The target was the polyketide biosynthesis acyl carrier protein of Melghirimyces algeriensis.

Target sequence: MDHIGKSLTEYFQQLLAVKELHHLKPLQNKEAIKMKKEEIFSILVQHAREVVPELEQHHFQWDDRLADLGANSVDRAEIVMMTLEALSLQIPRIELSEARNLGGLAEILHEKMQHA

Starting antibody Fv, numbered sequentially along each chain: VH: EVKLQESGGGLVQPGGSMKLSCVASGFTFGLSAISWVRQSPEKGLEWVAEIGAEFEGSATHYAESVKGKFIISRDDSKSRLYLQMNSLRAEDTGIYYCVLFRSHPRGGAYWGQGTSVTVSS VL: DIQLTQSPAFMAASPGEKVTITCSVSSSISTSRLHWYQQKSETSPKPWIYGASNLASGVPVRFSGSGSGTSYSLTISSMEAEDAATYYCQQSLGDPWTFGGGTKLEIK

This is the structural model for those sequences.
Amino acid sequence: MDHIGKSLTEYFQQLLAVKELHHLKPLQNKEAIKMKKEEIFSILVQHAREVVPELEQHHFQWDDRLADLGANSVDRAEIVMMTLEALSLQIPRIELSEARNLGGLAEILHEKMQHA
Amino acid sequence: EVKLQESGGGLVQPGGSMKLSCVASGFTFGLSAISWVRQSPEKGLEWVAEIGAEFEGSATHYAESVKGKFIISRDDSKSRLYLQMNSLRAEDTGIYYCVLFRSHPRGGAYWGQGTSVTVSS
Amino acid sequence: DIQLTQSPAFMAASPGEKVTITCSVSSSISTSRLHWYQQKSETSPKPWIYGASNLASGVPVRFSGSGSGTSYSLTISSMEAEDAATYYCQQSLGDPWTFGGGTKLEIK
Repeated sequence: MDHIGKSLTEYFQQLLAVKELHHLKPLQNKEAIKMKKEEIFSILVQHAREVVPELEQHHFQWDDRLADLGANSVDRAEIVMMTLEALSLQIPRIELSEARNLGGLAEILHEKMQHA
Repeated sequence: EVKLQESGGGLVQPGGSMKLSCVASGFTFGLSAISWVRQSPEKGLEWVAEIGAEFEGSATHYAESVKGKFIISRDDSKSRLYLQMNSLRAEDTGIYYCVLFRSHPRGGAYWGQGTSVTVSS
Repeated sequence: DIQLTQSPAFMAASPGEKVTITCSVSSSISTSRLHWYQQKSETSPKPWIYGASNLASGVPVRFSGSGSGTSYSLTISSMEAEDAATYYCQQSLGDPWTFGGGTKLEIK
């Protein structure tokens, strides 16, 4: 179910149009607190493409599951670790296990940044 | 520096049990998927099992040849990986490695020195 | 299962010779999913080449990797005595992950 007013494809294409900014620096804590969950999703997508090059042309959806897209358990660990580094987060491991899809992971990370 | 060290191998009779341990350092253990790989003259290198990162509920996955008789587990507070091996047969004989596989772009894999398991009557 | 067939199973090379070891994959895989390991007697495998063509840390530049789809190779431009070892390819696309049977390379 699409919970966004625009199509997911149009939304993520707008976010990805800023290709010159692919290598985000680690964020300061205050900057991370202001970050939207859609921006965290974009960071996850960027890292997914780096780790699984086969996904370069894939149009990511909020409810995509990395495992269904061909990311194995090692790939998924790498994507999460790269994303945590970019967000300057230390995160309780068990709490991320509740994510069911890429969007859900972005939501959990967003919530953790608000309370960091 | 990533370091992995296995222990617990030895001689065991067919039908017996054995528990292997791997101590890890130099990386964030709980955020990593970790595997057991074994090597024998007859089958070469064979992936045995993996346990996923804690954020994925430490989900386990097994090679078909060991499913139902081996149990992989982890203790993240001690940075230890385990392999409980039950109902052992001669074909389970080999050197067992604890392995941290990496993905592109970080690439490579880090292997322990291995622990020898011999299943013989 | 994705099967990896290495060729040759054994070879010897004189110092200075060019060496090519091949890995044939039973179904097409991405280059990011093909890796090579070097193993010397009585030691564990070491990462050697990852993602088909990227040299692991400390690997001499005389080594290179290439290929795509179902055909991959490891090349030594000029054989040295220290290169004598067994080389394994490995795929990380399909479940389960699988290894080639190895190529034992000796120095003449």

Every structure and binding outcome here came from a computer prediction, and none from an experiment.

We began with H:L31I, H:S103T and L:S30V, and the predicted verdict was unfavorable. (H: and L: mark the antibody's heavy and light chains; residues without a prefix are the target's.) H:Ile31 still lay against Met81 and Leu84. But H:Thr103 lost the serine's hydrogen bonds to Asp75, and L:Val30, having no hydroxyl, lost the one to Glu54. Those polar losses were the likely cost, and the starting design remained the incumbent.

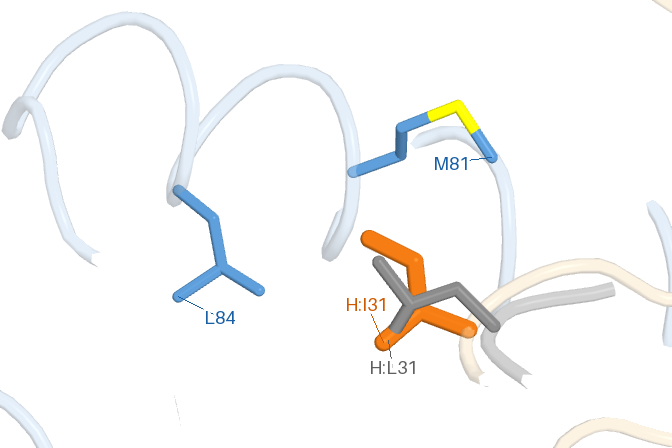
H:L31I beside Met81 and Leu84, with the old side chain gray, the new one orange and the target's residues blue. Dashes in these pictures mark polar contacts in a single prediction; a bond that most other predictions lack is treated as absent in the text.

With H:S32L, H:G57T and H:S103F applied, predicted binding was reduced. H:Leu32 settled against Met81, and H:Thr57 only grazed Ser97. In CDR-H3, H:Phe103 made a backbone hydrogen bond to Glu78 but gave up Asp75, again suggesting that this acid preferred a small hydrogen-bond donor.

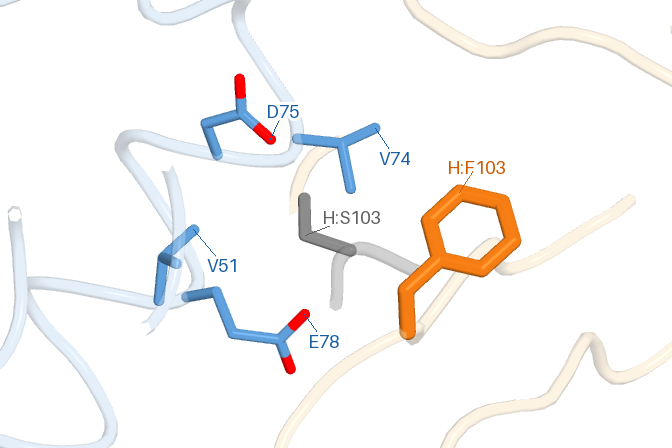
H:S103F with Val51, Val74, Asp75 and Glu78.

It seemed that H:E54D, H:H104F and H:G108K were inconsequential for modelled binding, so we kept the incumbent. The shorter H:Asp54 touched Arg93 without the salt bridge, H:Phe104 lost the histidine's hydrogen bond to the Glu50 backbone, and H:Lys108 found no steady partner. Apparently neither lost bond was essential here.

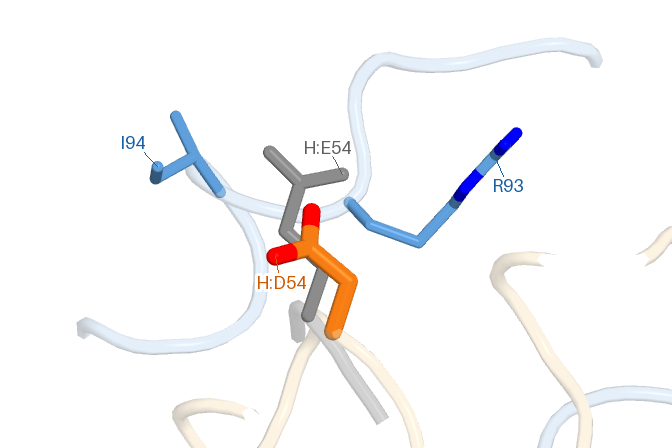
H:E54D near Arg93 and Ile94.

Introducing H:A33V, H:H104Y and H:R106P was predicted to leave binding about the same. H:Val33 covered Ser73 and Val74, as alanine had, and H:Pro106 gave up only a glancing contact with Glu78. H:Tyr104 spread across Glu50, Val51, Glu78 and Met82, yet that extra packing did not earn the variant a place.

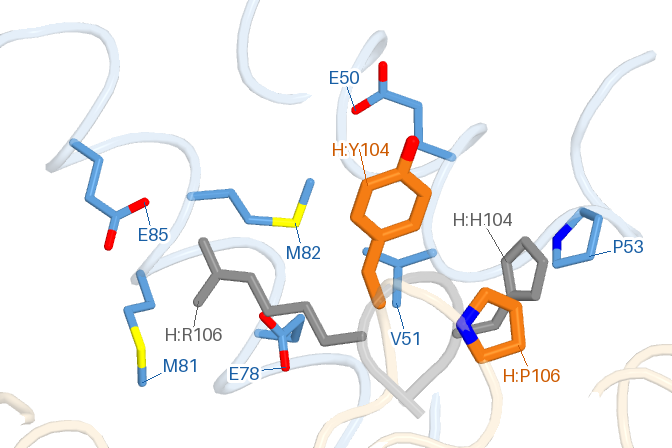
H:H104Y and H:R106P, with target residues including Glu50, Val51, Glu78 and Met82.

For H:S32M, H:F55L and L:S30G, the computed effect was unfavorable. H:Met32 gained packing on Ala77 and Met81, but look at CDR-H2. H:Phe55 had rested on Ala77, Val80 and Leu96, with a backbone hydrogen bond to Ser97; leucine kept only Leu96. L:Gly30 also let go of Glu54, and the salt bridges to Glu54 and Arg93 disappeared, so several losses probably added up.

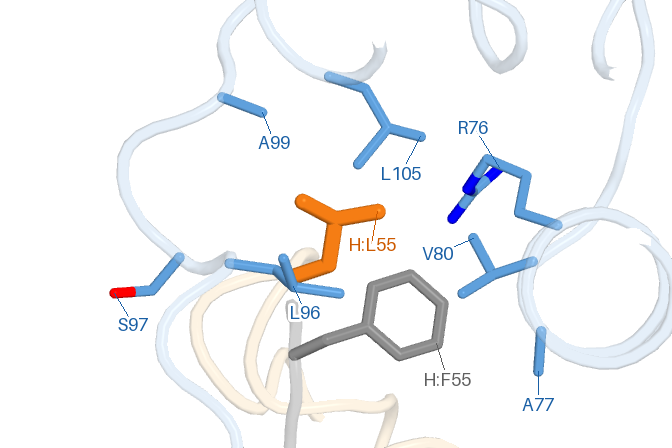
H:F55L among Ala77, Val80, Leu96 and Ser97.

With H:F55T, H:G57Q and L:S92Y in place, binding was presumably reduced. H:Gln57 reached Ser97 and L:Tyr92 reached Val74, although H:Ala33 and H:Phe101 slipped off that valine. H:Thr55 held only Val80, and was probably too small and polar for the hydrophobic patch the ring had covered.

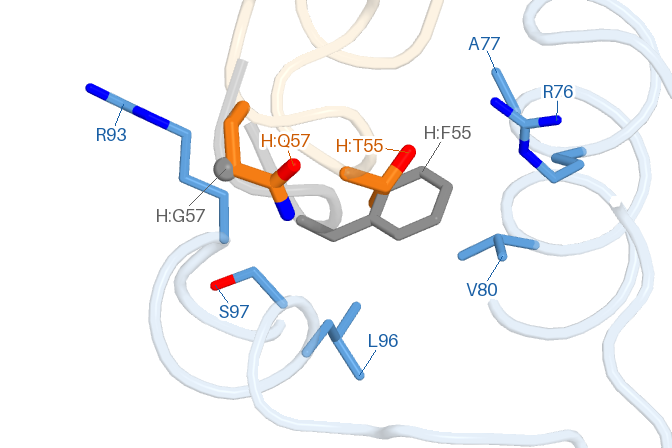
H:F55T and H:G57Q near Ala77, Val80, Leu96 and Ser97.

H:R106P, L:D95E and L:W97I, placed in the incumbent, seemed to make little difference to predicted binding and were set aside. H:Pro106 again had no steady contact. In CDR-L3, L:Ile97 lost most of the tryptophan's packing on Asn72 and Val74, while the longer L:Glu95 reached Asn72 and hydrogen-bonded to the Ser73 backbone. The gain may have offset the loss.

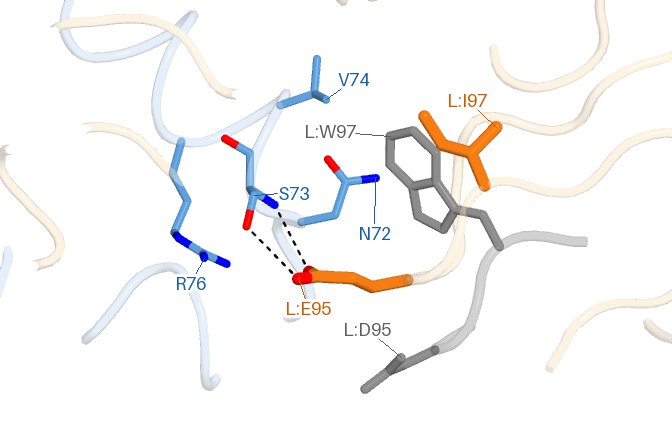
L:D95E and L:W97I beside Asn72, Ser73 and Val74.

Introducing H:E50Q, H:E54S and H:E56I lowered predicted binding sharply. H:Gln50 preserved the hydrogen bond to Ser73. However, H:Ser54 lost the salt bridge to Arg93, and H:Ile56 traded the one to Arg76 for packing on Ala77. Stripping three negative charges from a loop that faced two arginines was the plausible cause.

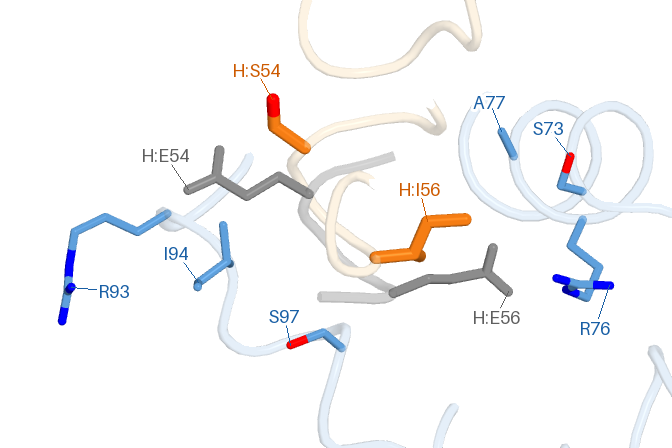
H:E56I and H:E54S, with Arg76, Ala77 and Arg93.

For H:S32N, H:F55I and H:F101M, the prediction was strongly unfavorable. H:Asn32 brushed Met81, and H:Met101 maintained the contact with Val74. H:Ile55 packed on Val80, Ile94 and Leu96, but lacked Ala77 and the backbone bond to Ser97. That suggested hydrophobicity alone could not replace the ring, though the contacts hardly explained so large a drop.

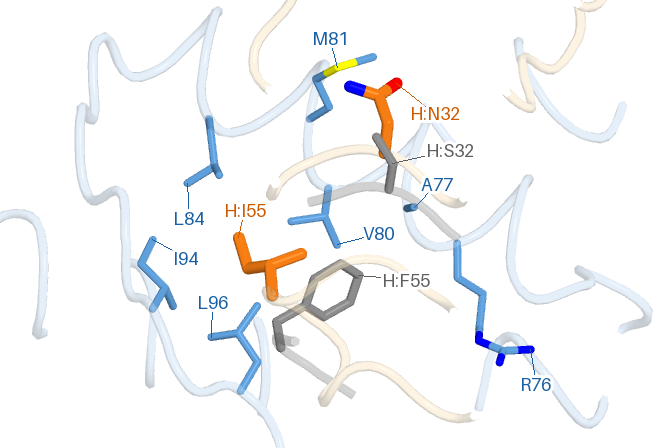
H:F55I and H:S32N, with Ala77, Val80, Met81, Ile94 and Leu96.

With H:S32N, H:A33V and H:H104F applied, predicted binding was enhanced, and this variant became the incumbent. H:Asn32 now packed on Met81, H:Val33 covered Ser73 and Val74, and H:Phe104 lay against Pro53. H:Ser103 also gained a hydrogen bond to the Val74 backbone. Notice that each substitution had already appeared in a variant that brought no gain, so the benefit seemed to depend on context, and none could claim it alone.

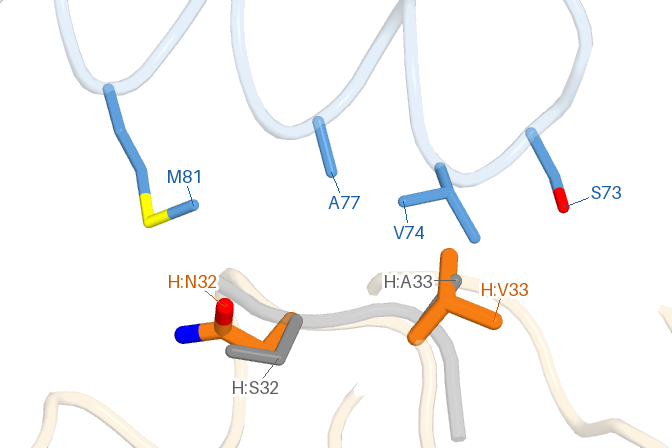
H:A33V and H:S32N facing Ser73, Val74, Ala77 and Met81.

It seemed that H:E54D, L:A52G and L:G94N left computed binding much as it was. In this incumbent H:Glu54 only skimmed Arg93, and aspartate restored both packing and the salt bridge. Neither light-chain position touched the target steadily, before or after. The recovered ion pair was not enough for us to keep this variant.

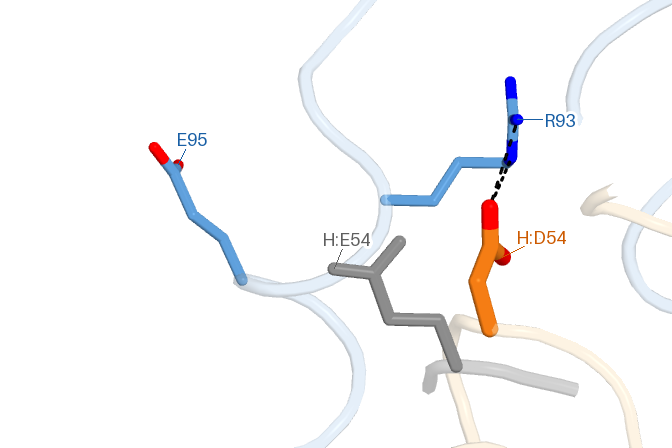
H:E54D near Arg93 and Glu95.

Introducing L:S30N, L:S32D and L:S92M was expected to leave binding intact, and the incumbent stayed. L:Asn30 added a hydrogen bond to Glu54, while L:Asp32, still against Pro53, brought a like charge close to that same glutamate. The two effects perhaps cancelled. L:Met92 kept the hydrogen bond to Asn72, which used its backbone and needed no particular side chain.

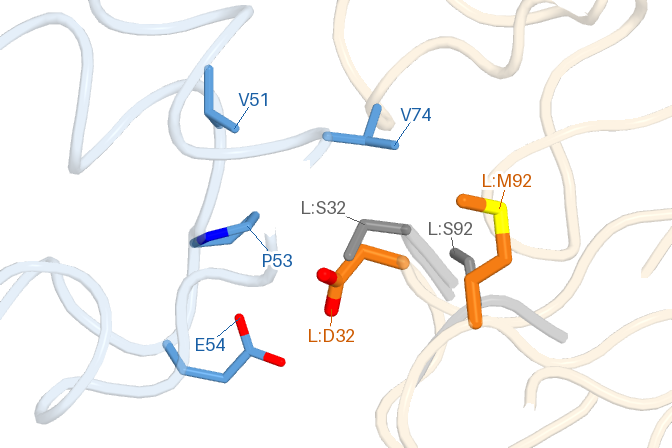
L:S32D and L:S92M, with Pro53, Glu54 and Val74.

For H:R102N, H:S103I and H:R106V, the modelled effect was strongly unfavorable. In the incumbent, H:Arg102 paired with Glu78, H:Arg106 had come to pair with both Glu78 and Glu85, and H:Ser103 hydrogen-bonded to Val74 and Asp75. All of those bonds vanished, and the antibody shifted on the target. CDR-H3 had presumably lost its anchorage on this acidic surface.

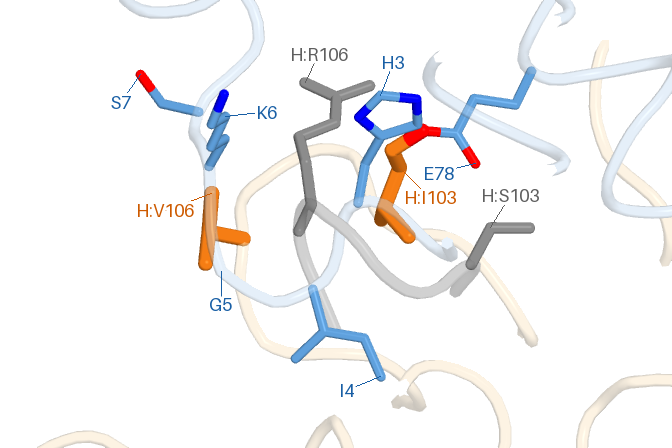
H:S103I and H:R106V, with the old binder laid onto the new pose and the target's His3 through Ser7 and Glu78 drawn.

With H:E54D, H:F104G and L:N54K applied, binding was predicted to be enhanced, giving us a new incumbent. H:Asp54 formed the salt bridge to Arg93, H:Gly104 gave up the packing on Pro53, and L:Lys54 made no steady contact. H:Ser103 resettled against Val74 and Asp75, and L:Ser30 regained its hydrogen bond to Glu54. Since H:E54D had twice appeared without a gain, a more flexible CDR-H3 or the added positive charge may have contributed.

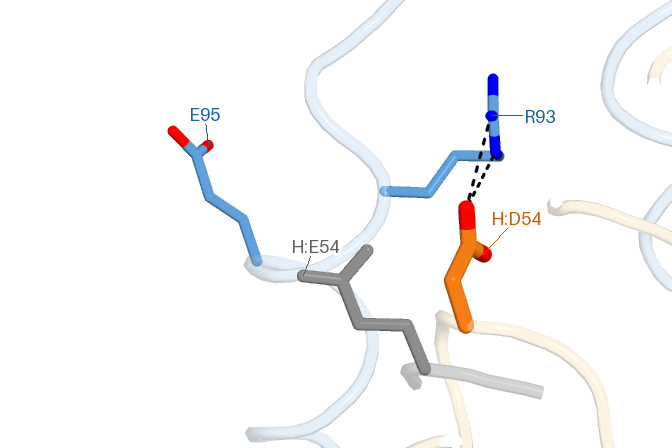
H:E54D with Arg93 and Glu95.

It seemed that H:F55Y, H:S103D and H:R106K were very unfavorable to predicted binding. H:Tyr55 kept Val80 and Leu96 but lost Ala77, Arg93 and the bond to Ser97. H:Asp103 put a negative charge beside Asp75, where serine had offered a hydrogen bond, and H:Lys106 kept neither of the arginine's salt bridges. Any of the three could have hurt, even the two that looked conservative.

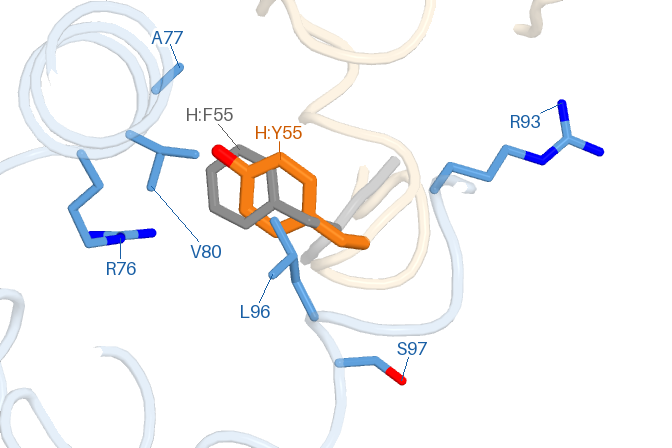
H:F55Y among Ala77, Val80, Arg93, Leu96 and Ser97.

Introducing H:E56M, H:F101Y and H:R102I lowered expected binding greatly. H:Tyr101 stayed on Val74, but H:Met56 left Arg76 for Ser73, and H:Ile102 could not pair with Glu78. Those two broken salt bridges probably outweighed a new one between the framework's H:Asp76 and Arg93.

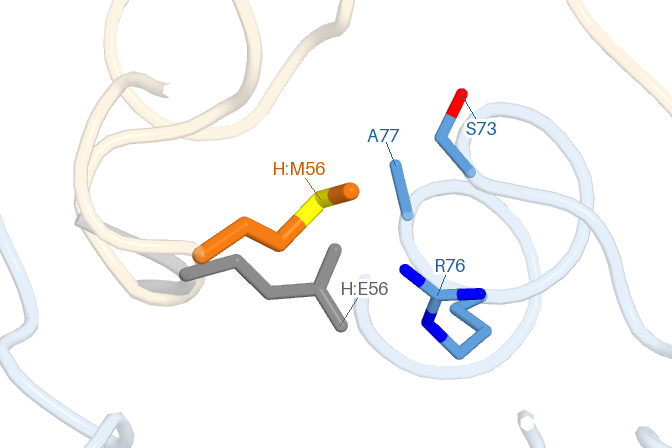
H:E56M near Ser73, Arg76 and Ala77.

The best design overall, predicted to bind better than the start through a confidently modelled interface, carried H:S32N, H:A33V, H:E54D, H:H104G and L:N54K.

Its sequence: VH: EVKLQESGGGLVQPGGSMKLSCVASGFTFGLNVISWVRQSPEKGLEWVAEIGADFEGSATHYAESVKGKFIISRDDSKSRLYLQMNSLRAEDTGIYYCVLFRSGPRGGAYWGQGTSVTVSS VL: DIQLTQSPAFMAASPGEKVTITCSVSSSISTSRLHWYQQKSETSPKPWIYGASKLASGVPVRFSGSGSGTSYSLTISSMEAEDAATYYCQQSLGDPWTFGGGTKLEIK

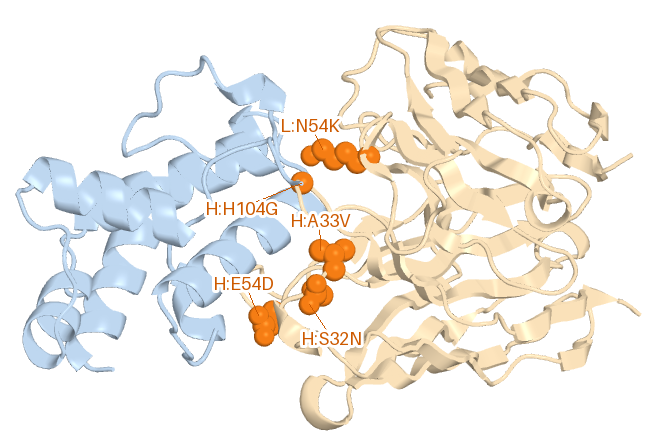
The whole final complex, with the target pale blue, the binder pale orange and the side chains that differ from the start as orange spheres.

So what did this target want? The predictions favored matching charges on either side of a hydrophobic center. On the basic side, they favored the acids H:Asp54 and H:Glu56 facing Arg93 and Arg76. On the acidic side, they favored H:Arg102 and H:Arg106 facing Glu78 and Glu85, with L:Arg33 facing Glu54 and Asp75. Small hydrogen-bond donors suited that side too: H:Ser103 for Asp75, and L:Ser30 or an asparagine for Glu54. In between, the preferred fit was H:Phe55 on Ala77, Val80 and Leu96, H:Asn32 on Met81, and H:Val33, H:Phe101 and L:Trp97 around Val74.

The predictions argued against replacing H:Phe55 or H:Ser103, or putting hydrophobic residues in place of H:Glu56 or H:Arg102. Every variant that did so fared worse, though always with other substitutions alongside. H:Arg106 seemed to matter only once it had formed its salt bridges, and the neighboring heavy-chain position 104 needed no side chain at all. Here the predictions favored preserving well-matched contacts over simply adding bulk.